# Substitutions in an antibody Fv against a Chryseobacterium HipA subdomain protein

The starting design is an antibody Fv modelled against a HipA N-terminal subdomain 1 domain-containing protein from Chryseobacterium. It sits across a helical stretch and the flanking loops, with VL covering most of the site. All structures and binding effects described here come from computation, and none has been measured.

Target sequence: MKTKEEQLKIYSAYLPYGLNFQITIGWDNSVIKLDSINCYPSERLILNNNPYYEAKKVKPILYPLDMLTQEIEHEGEKFIPLRKVLEEYHFDLTKMDEKYILSFKEALFEVDMSYKTAQMLLSWHFNIFQLPEDLYINKATLNQKSC

Starting design: VH: EVQLQQSGPELVKPGASVKMSCKASGYTSTSNKMHWVKQKPGQGLEWIGYINLNNGYTKYNEKFKGKATLTSDKSSSTAYMELSSLTSEDSAVYYCARGYLLAYWGQGTLVTVSA VL: DIVMTQSPATLSVTPGDRVSLSCRASQSVSYELHWYRQKSHESPRLLIKYAKILISGIPSRFSGSGSGSDFTLSINSVEPEDVGVYYCQNGYDDVYTFGSGTKLEIK

Backbone model:
Amino acid sequence: MKTKEEQLKIYSAYLPYGLNFQITIGWDNSVIKLDSINCYPSERLILNNNPYYEAKKVKPILYPLDMLTQEIEHEGEKFIPLRKVLEEYHFDLTKMDEKYILSFKEALFEVDMSYKTAQMLLSWHFNIFQLPEDLYINKATLNQKSC
Amino acid sequence: EVQLQQSGPELVKPGASVKMSCKASGYTSTSNKMHWVKQKPGQGLEWIGYINLNNGYTKYNEKFKGKATLTSDKSSSTAYMELSSLTSEDSAVYYCARGYLLAYWGQGTLVTVSA
Amino acid sequence: DIVMTQSPATLSVTPGDRVSLSCRASQSVSYELHWYRQKSHESPRLLIKYAKILISGIPSRFSGSGSGSDFTLSINSVEPEDVGVYYCQNGYDDVYTFGSGTKLEIK
């Protein structure tokens, strides 16, 4: 389980991008969109100024990093995320093969990541902070179900 | 931030073996590959092989099969390289480097083989 | 194995010069070509990844270009601290190969 400070760092990175959370208490599967984060001295993080959305009662809905090489749909557009990242670096995709794409994925977090790349992944709701599987809802599985 | 600390210099006789270590510290989102690289005095870099720190898988440069043996201790995040049947040709600095890109380098271990 | 051929072997320059270092691979490696610099008595340092992505903290006077089998590292105005040996490297097909190196020195 992440500390209050760690949760604040992780969740606040998604504030500009409207990260969705699923309620995990009881049988309520409602989804909320992150609008604000409220920090209280009582070790509590409250989302959207609503005590029902306490951080321990919700999980973020995120794409696992394996989806970087798979087609996703975000805001009505279908695309392969890693190809958009490569285009932002101005690579000529016609000169790439599958081995290079897999190599680039493996090394994406290794040395540094440009701020622009980090913003792109955050905006698509990727698990950029590599939360363990039990701390988030897999967006890829959820999207398949909702279709 | 990954930091790699290598064991100290070795002075050894021909025919002997030497085992050196490379300890990784710090959190890493990089590959579990720990590479070993040879550099003879005044010469270029020569890749020896790597070991995967998580599962122990090894890959060797064909030139170094039979010369170098790579092992690791997952609990201490430490990689080891043993060089056998030492000759003067094995006198070099040996680096460990970590990552898919060899982005993080140790300080090197000097091995001197002297009669 | 992929052979990496670097040229020139030695490059002697005056501060402020524009220089280019060449690396040729024996077969296509797409963009998987990385550049390192090794200063005297130091470990190698990664400068450029994937042919053209400059590593954070490396001065903007450094740049990389190329794809396939022909690659270039450029320094648009050489500074005295740029002396050292420059290596190209690839890990294409999970076999790791360094070029022979280009020594950059100040006249």
């Amino acid at each position: 389980m992440k500390t209050k400070e760690e949760q604040l760092k992780i969740y606040s990175a998604y504030l500009p991008y409207g990260l969705n959370f699923q309620i995990t208490i009881g049988w309520d599967n409602s989804v909320i969109k992150l609008d604000s984060i409220n920090c209280y001295p009582s070790e509590r993080l409250i989302l959207n100024n609503n005590p029902y959305y306490e951080a321990k009662k919700v999980k973020p809905i995120l794409y696992p990093l394996d989806m970087l090489t798979q087609e996703i749909e975000h805001e009505g557009e279908k695309f392969i995320p890693l190809r958009k990242v490569l285009e932002e670096y101005h690579f000529d995709l016609t000169k790439m093969d599958e081995k290079y794409i897999l190599s680039f994925k493996e090394a994406l977090f290794e040395v540094d990541m440009s701020y622009k790349t980090a913003q792109m992944l955050l905006s698509w709701h990727f698990n950029i902070f590599q939360l363990p599987e039990d701390l988030y809802i897999n967006k890829a599985t959820l999207n398949q179900k909702s279709c | 931030e990954v930091q790699l600390q290598q064991s100290g210099p070795e002075l050894v006789k021909p025919g002997a073996s030497v085992k050196m270590s490379c300890k990784a510290s710090g959190y890493t989102s990089t590959s579990n590959k720990m590479h070993w690289v040879k550099q003879k005095p005044g010469q270029g870099l020569e890749w020896i092989g790597y070991i995967n720190l998580n599962n122990g898988y090894t890959k060797y440069n064909e030139k170094f099969k039979g010369k170098a043996t790579l092992t690791s201790d997952k609990s201490s995040s430490t990689a080891y390289m043993e060089l056998s049947s030492l000759t003067s040709e094995d006198s070099a600095v040996y680096y460990c480097a970590r990552g898919y890109l060899l982005a993080y380098w140790g300080q090197g271990t000097l091995v001197t083989v002297s009669a | 194995d992929i052979v990496m051929t670097q040229s020139p072997a030695t490059l002697s320059v005056t501060p402020g010069d524009r220089v280019s270092l060449s690396c040729r691979a024996s077969q296509s490696v797409s963009y998987e070509l990385h550049w390192y610099r090794q200063k005297s008595h130091e470990s190698p340092r990664l400068l450029i990844k994937y042919a053209k992505i400059l590593i954070s903290g490396i001065p903007s006077r450094f740049s990389g270009s190329g794809s396939g089998s022909d690659f270039t590292l450029s320094i648009n105005s050489v500074e005295p601290e740029d002396v050292g040996v420059y290596y190209c490297q690839n890990g294409y097909d999970d076999v790791y190969t360094f070029g022979s190196g280009t020594k950059l020195e100040i006249k």

Numbering runs sequentially along each chain. Binder residues are marked VH or VL, and unmarked numbered residues belong to the target.

VL Tyr31 and VL Tyr50 lie against an aromatic patch formed by the target's Phe91, Tyr100 and Phe104. CDR-L3 meets Asp97 and Lys99, while CDR-H3 rests along Ser103, Glu106, Ala107 and Glu110. Each trial is compared with the working design, the best so far, which is initially this Fv.

## VL Ser30 to Leu

What's the verdict on leucine at this CDR-L1 position? Unfavourable, with weaker predicted binding.

Serine hydrogen-bonds to the backbone of the target's Lys95 and touches Tyr100. Leucine still touches that ring but has no hydroxyl to make the bond, and neighbouring VL Tyr31 loses its own contact with Tyr100. Extra hydrophobic surface seems a poor exchange for the polar link.

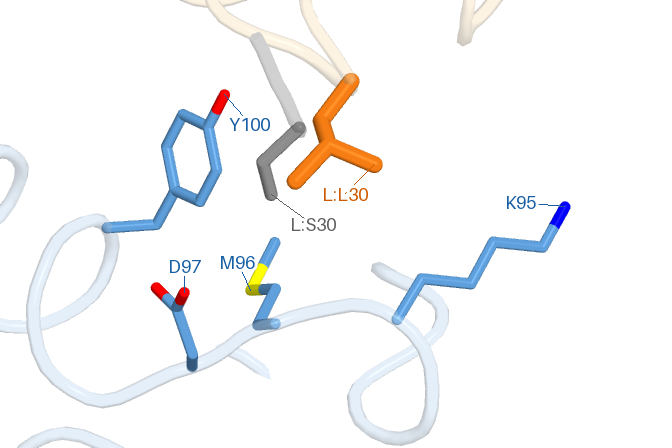
VL Ser30 to Leu near target Lys95 and Tyr100, with the old side chain gray, the new one orange and target residues blue. In every panel, a dashed line is a polar contact in that particular model; some don't hold up in repeat predictions, and the text doesn't count them.

## VL Tyr31 to Leu

Which direction does binding move with leucine one position along? Sharply downward, the prediction says.

The tyrosine nestles among Phe91, Lys95, Met96 and Tyr100 and hydrogen-bonds to the backbone of Asp92. With leucine, the complex cannot be modelled reliably, so its contacts are unknown. Both the broad ring and its hydroxyl may matter.

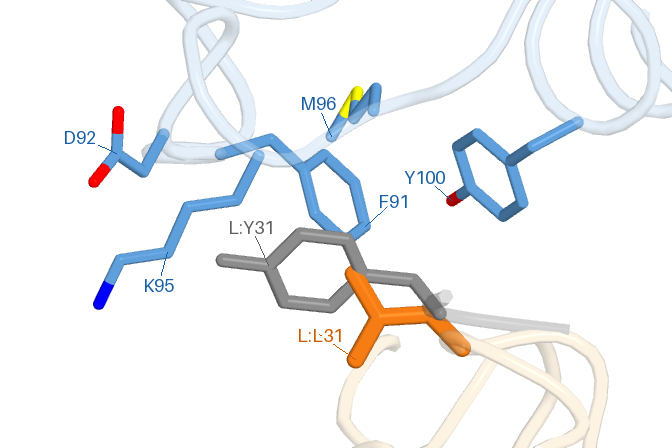
VL Tyr31 to Leu, with target Phe91, Asp92, Lys95, Met96 and Tyr100.

## VL Lys52 to Glu

Is this charge reversal in CDR-L2 likely to harm binding? Yes, it is predicted to be harmful.

Lysine hydrogen-bonds to the backbone of Tyr89 and His90 while leaning on Phe91. Glutamate keeps only the Phe91 contact, probably because a carboxylate cannot donate hydrogen bonds to backbone carbonyls. A new bond from VL Lys49 to the Val111 backbone does not make up the loss.

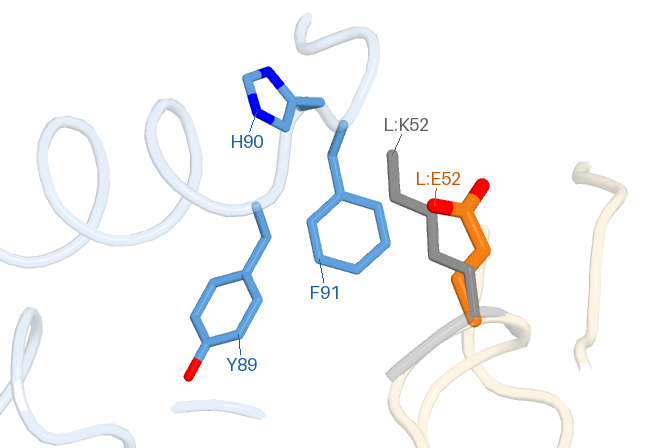
VL Lys52 to Glu beside target Tyr89, His90 and Phe91.

## VH Leu101 to Tyr

Is tyrosine at this CDR-H3 position harmful or helpful? Very harmful, by the computed result.

Leucine fits against Ala107 and Glu110, and its backbone hydrogen-bonds to Glu110. The tyrosine variant yields no trustworthy arrangement on the target. The ring may be too large for the space, though there are no contacts to confirm this.

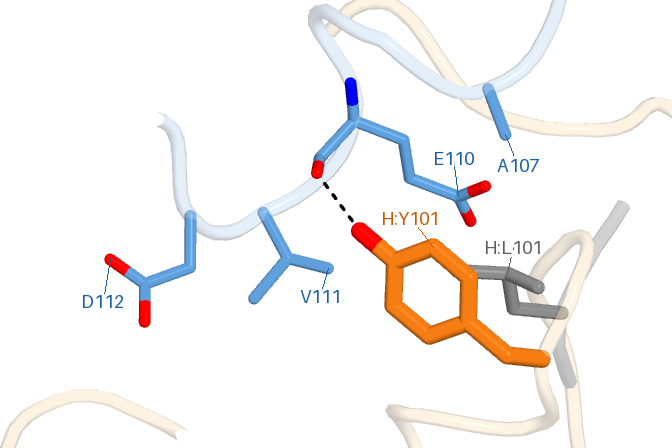
VH Leu101 to Tyr, with target Ala107, Glu110, Val111 and Asp112.

## VH Leu101 to Val

What's the verdict on valine in the same place? Unfavourable: modelled binding weakens.

The shorter side chain only grazes Ala107 and Glu110, and the backbone bond to Glu110 disappears. VH Ala103 also parts from Glu110. Since a larger and a smaller residue both do worse, leucine's size and shape appear to suit this spot.

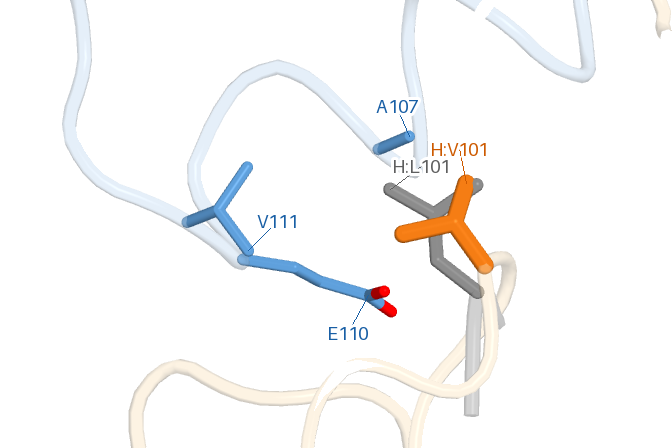
VH Leu101 to Val near target Ala107, Glu110 and Val111.

## VL Lys52 to Gln

Which way does binding move with glutamine here? Upward in the prediction, and VL Gln52 joins the working design.

Unlike glutamate, glutamine can donate hydrogen bonds, and it preserves lysine's links to the Tyr89 and His90 backbone along with the Phe91 contact. Elsewhere, VL Lys49 gains a bond to the Val111 backbone and VL Asp93 settles against Lys99, while CDR-H3 loses some contact with Ala107 and Glu110. These mixed changes do not clearly explain the gain. A neutral donor may simply cost less to bury beside Phe91 than a charged one.

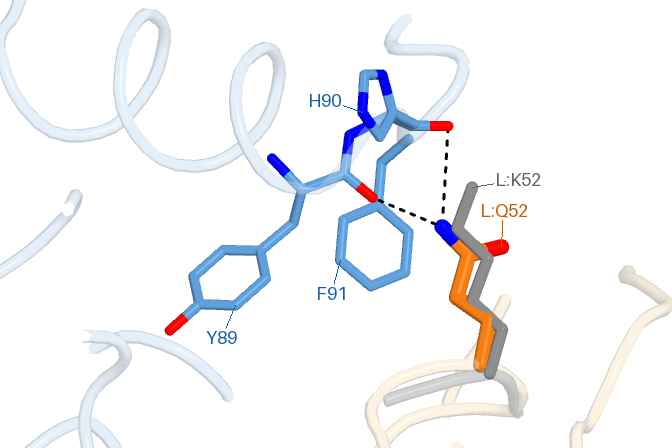
VL Lys52 to Gln beside target Tyr89, His90 and Phe91.

## VH Tyr100 to Leu

Is replacing this CDR-H3 ring with leucine likely to harm binding? No, the expected effect is about neutral, and the working design keeps tyrosine.

Tyrosine touches Ser103 and Glu106, whereas leucine touches Glu106, Ala107 and Glu110. Both bond to Glu110 through their own backbone. An aliphatic side chain can apparently stand in for the ring.

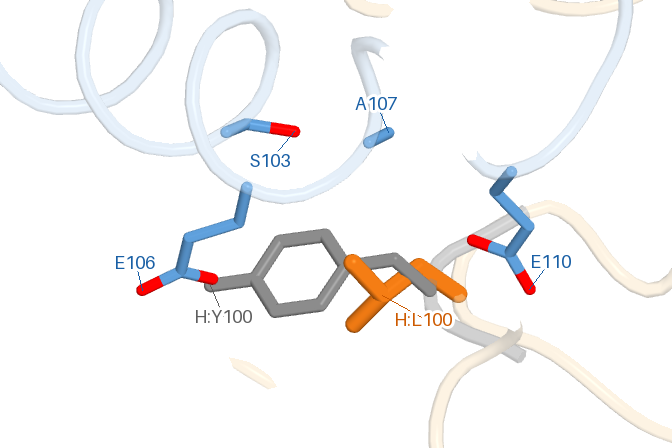
VH Tyr100 to Leu, with target Ser103, Glu106, Ala107 and Glu110.

## VL Ser30 to Val

Is valine in place of this serine harmful or helpful? Harmful, as modelled.

Like leucine, valine keeps the contact with the target's Tyr100 and gives up the bond to the Lys95 backbone. VL Gln52 also loses its bond to His90, although VL Ser67 gains one to Lys95. A more compact hydrophobic residue still falls short, which points toward the missing hydroxyl.

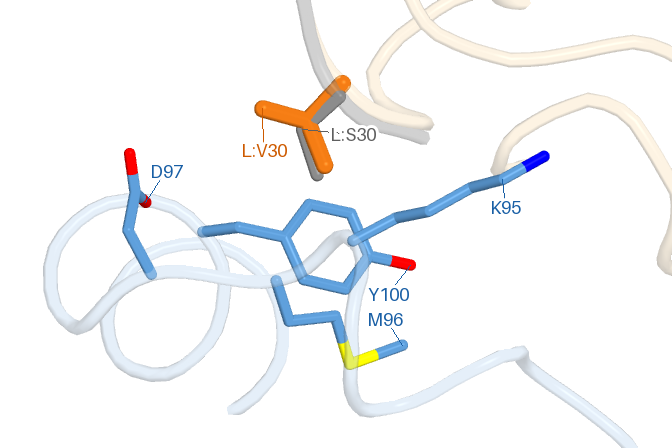
VL Ser30 to Val near target Lys95 and Tyr100.

## VL Tyr92 to Trp

What's the verdict on tryptophan at this CDR-L3 position? Unfavourable, with binding predicted to fall.

Tyrosine lies against Asp97 and Lys99 and hydrogen-bonds to Asp97. Tryptophan retains only the Lys99 contact, and VL Asp93 fits less closely against that lysine. The indole presumably cannot put its donor where the tyrosine hydroxyl meets the aspartate.

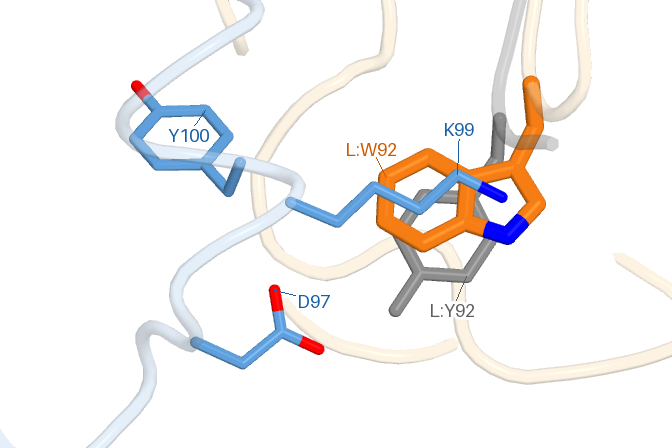
VL Tyr92 to Trp, with target Asp97, Lys99 and Tyr100.

## VL Ser30 to Gly

Which direction does binding take when this serine becomes glycine? Downward, according to the calculation.

Glycine hardly reaches Lys95 or Tyr100, and the bond to the Lys95 backbone is gone. VL Tyr31 also loses touch with Lys95. Added flexibility may contribute, but leucine, valine and glycine all lack the hydroxyl, making its loss the simplest shared explanation.

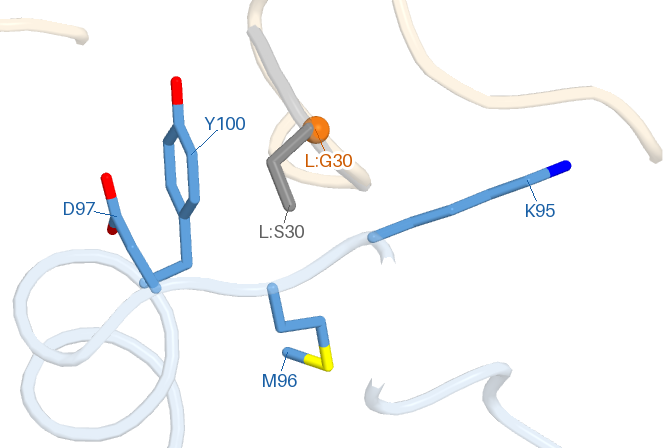
VL Ser30 to Gly near target Lys95 and Tyr100.

## VH Tyr100 to Lys

Is lysine at this position likely to harm binding? No, it is predicted to help, and VH Lys100 enters the working design.

Lysine's long side chain runs along Ser103, Glu106 and Ala107, and the backbone bond to Glu110 remains. The new polar contacts come from CDR-H1, where VH Ser31 hydrogen-bonds to Glu106 and VH Lys33 forms a salt bridge with it. The added positive charge may suit this acidic area, but the new lysine makes no salt bridge itself. Exchanging the ring for a slender chain plausibly helps CDR-H1 approach, although leucine does not produce that effect.

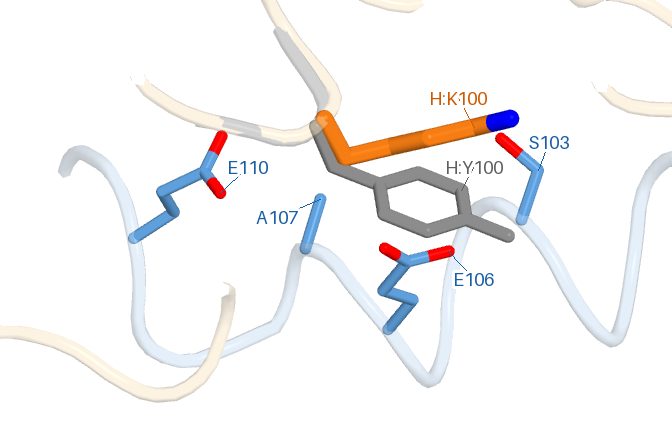
VH Tyr100 to Lys, with target Ser103, Glu106, Ala107 and Glu110.

## VH Ser29 to Glu

Is glutamate at this CDR-H1 position harmful or helpful? Neither, apparently: computed binding is about the same, and serine stays.

Serine only brushes Phe109, and glutamate makes similarly faint contact with Phe109 and Gln130. At the rim of the interface, the charge probably remains in solvent.

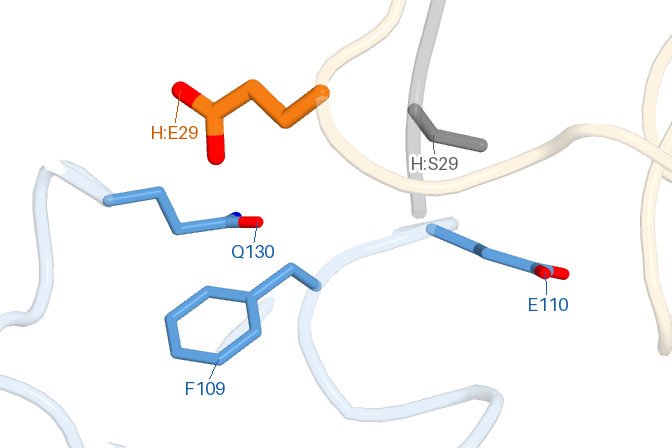
VH Ser29 to Glu near target Phe109, Glu110 and Gln130.

## VL Tyr50 to Val

What's the verdict on valine at this CDR-L2 position? Unfavourable: expected binding drops.

Tyrosine spans Phe91, Tyr100, Ser103, Phe104 and Ala107, hydrogen-bonding to the Ser103 side chain and to the backbone of Ser103 and Phe104. Valine keeps only nonpolar contact with Phe91, Phe104 and Ala107. The CDR-H1 links to Glu106 also vanish, and new bonds from VL Lys49 and VH Lys100 do not compensate. The tyrosine may help seat both chains on the helix.

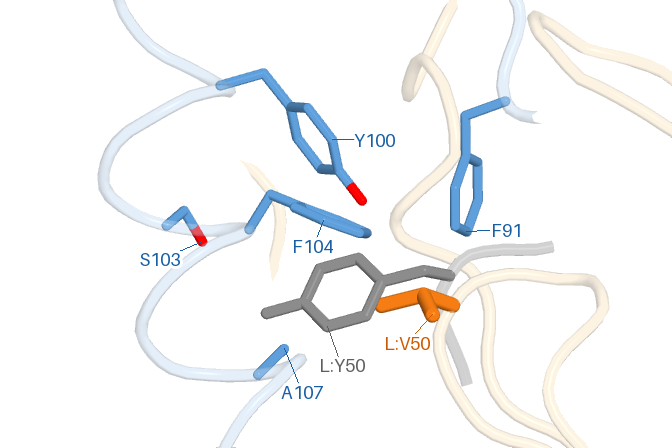
VL Tyr50 to Val among target Phe91, Tyr100, Ser103, Phe104 and Ala107.

## VH Lys100 to Gly

Where does binding go when this lysine becomes glycine? Steeply downward, as predicted.

The backbone bond to Glu110 survives, but contact with Ser103, Glu106 and Ala107 is lost, as are the CDR-H1 links to Glu106. Tyrosine, leucine and lysine all cover part of this helix, so a substantial side chain seems necessary. Glycine may also loosen the loop.

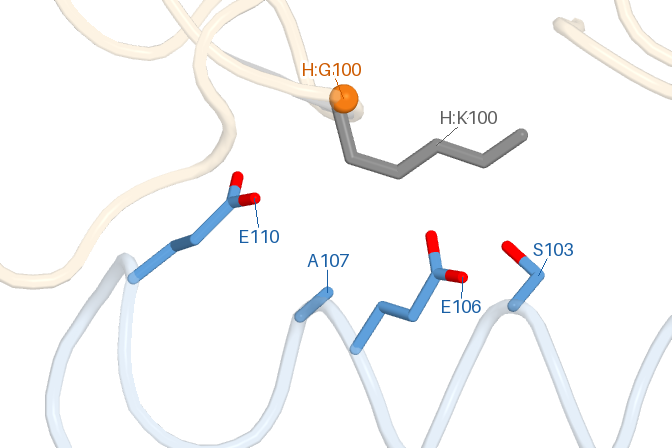
VH Lys100 to Gly, with target Ser103, Glu106, Ala107 and Glu110.

## VH Ser29 to His

Is histidine in place of this serine likely to harm binding? No, the prediction is roughly neutral, and the substitution is not kept.

Histidine trades serine's glancing contact with Phe109 for a hydrogen bond to Gln130. An exposed bond competes with water, which may be why it adds so little.

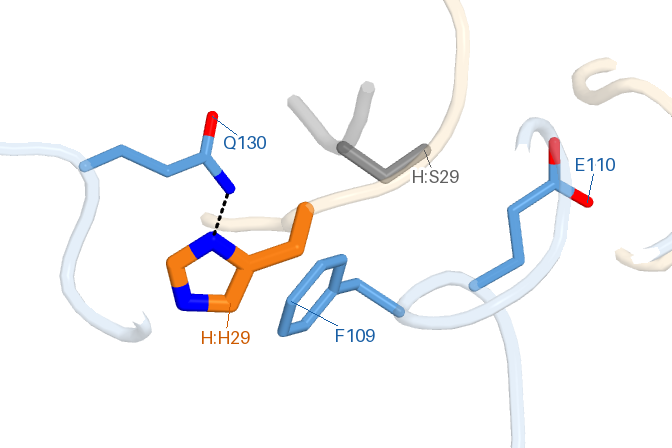
VH Ser29 to His near target Phe109, Glu110 and Gln130.

## The final design and what the target wants

The best design carries VL Lys52 to Gln and VH Tyr100 to Lys, and is predicted to bind far better than the start.

Final design: VH: EVQLQQSGPELVKPGASVKMSCKASGYTSTSNKMHWVKQKPGQGLEWIGYINLNNGYTKYNEKFKGKATLTSDKSSSTAYMELSSLTSEDSAVYYCARGKLLAYWGQGTLVTVSA VL: DIVMTQSPATLSVTPGDRVSLSCRASQSVSYELHWYRQKSHESPRLLIKYAQILISGIPSRFSGSGSGSDFTLSINSVEPEDVGVYYCQNGYDDVYTFGSGTKLEIK

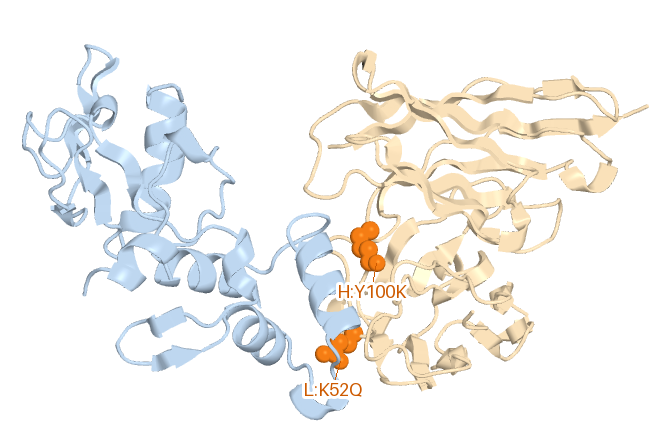
The final complex, with the target pale blue, the binder pale orange and the side chains that differ from the start as orange spheres.

The predictions favour tyrosines at VL 31 and VL 50, covering the target's aromatic patch while bonding to its backbone, and at VL 92, reaching Asp97. They also favour well-placed hydrogen-bond donors for exposed target backbone: serine at VL 30 and neutral glutamine at VL 52.

Around the acidic Glu106 and Glu110, they favour leucine at VH 101 and a long side chain at VH 100, where lysine is the best of those tried and comes with CDR-H1 engaging Glu106. VH 29 appears tolerant but offers little gain.

The changes to avoid, on these predictions, are replacing those VL tyrosines, removing the hydroxyl at VL 30, putting an acid at VL 52, resizing VH 101 and stripping the side chain from VH 100.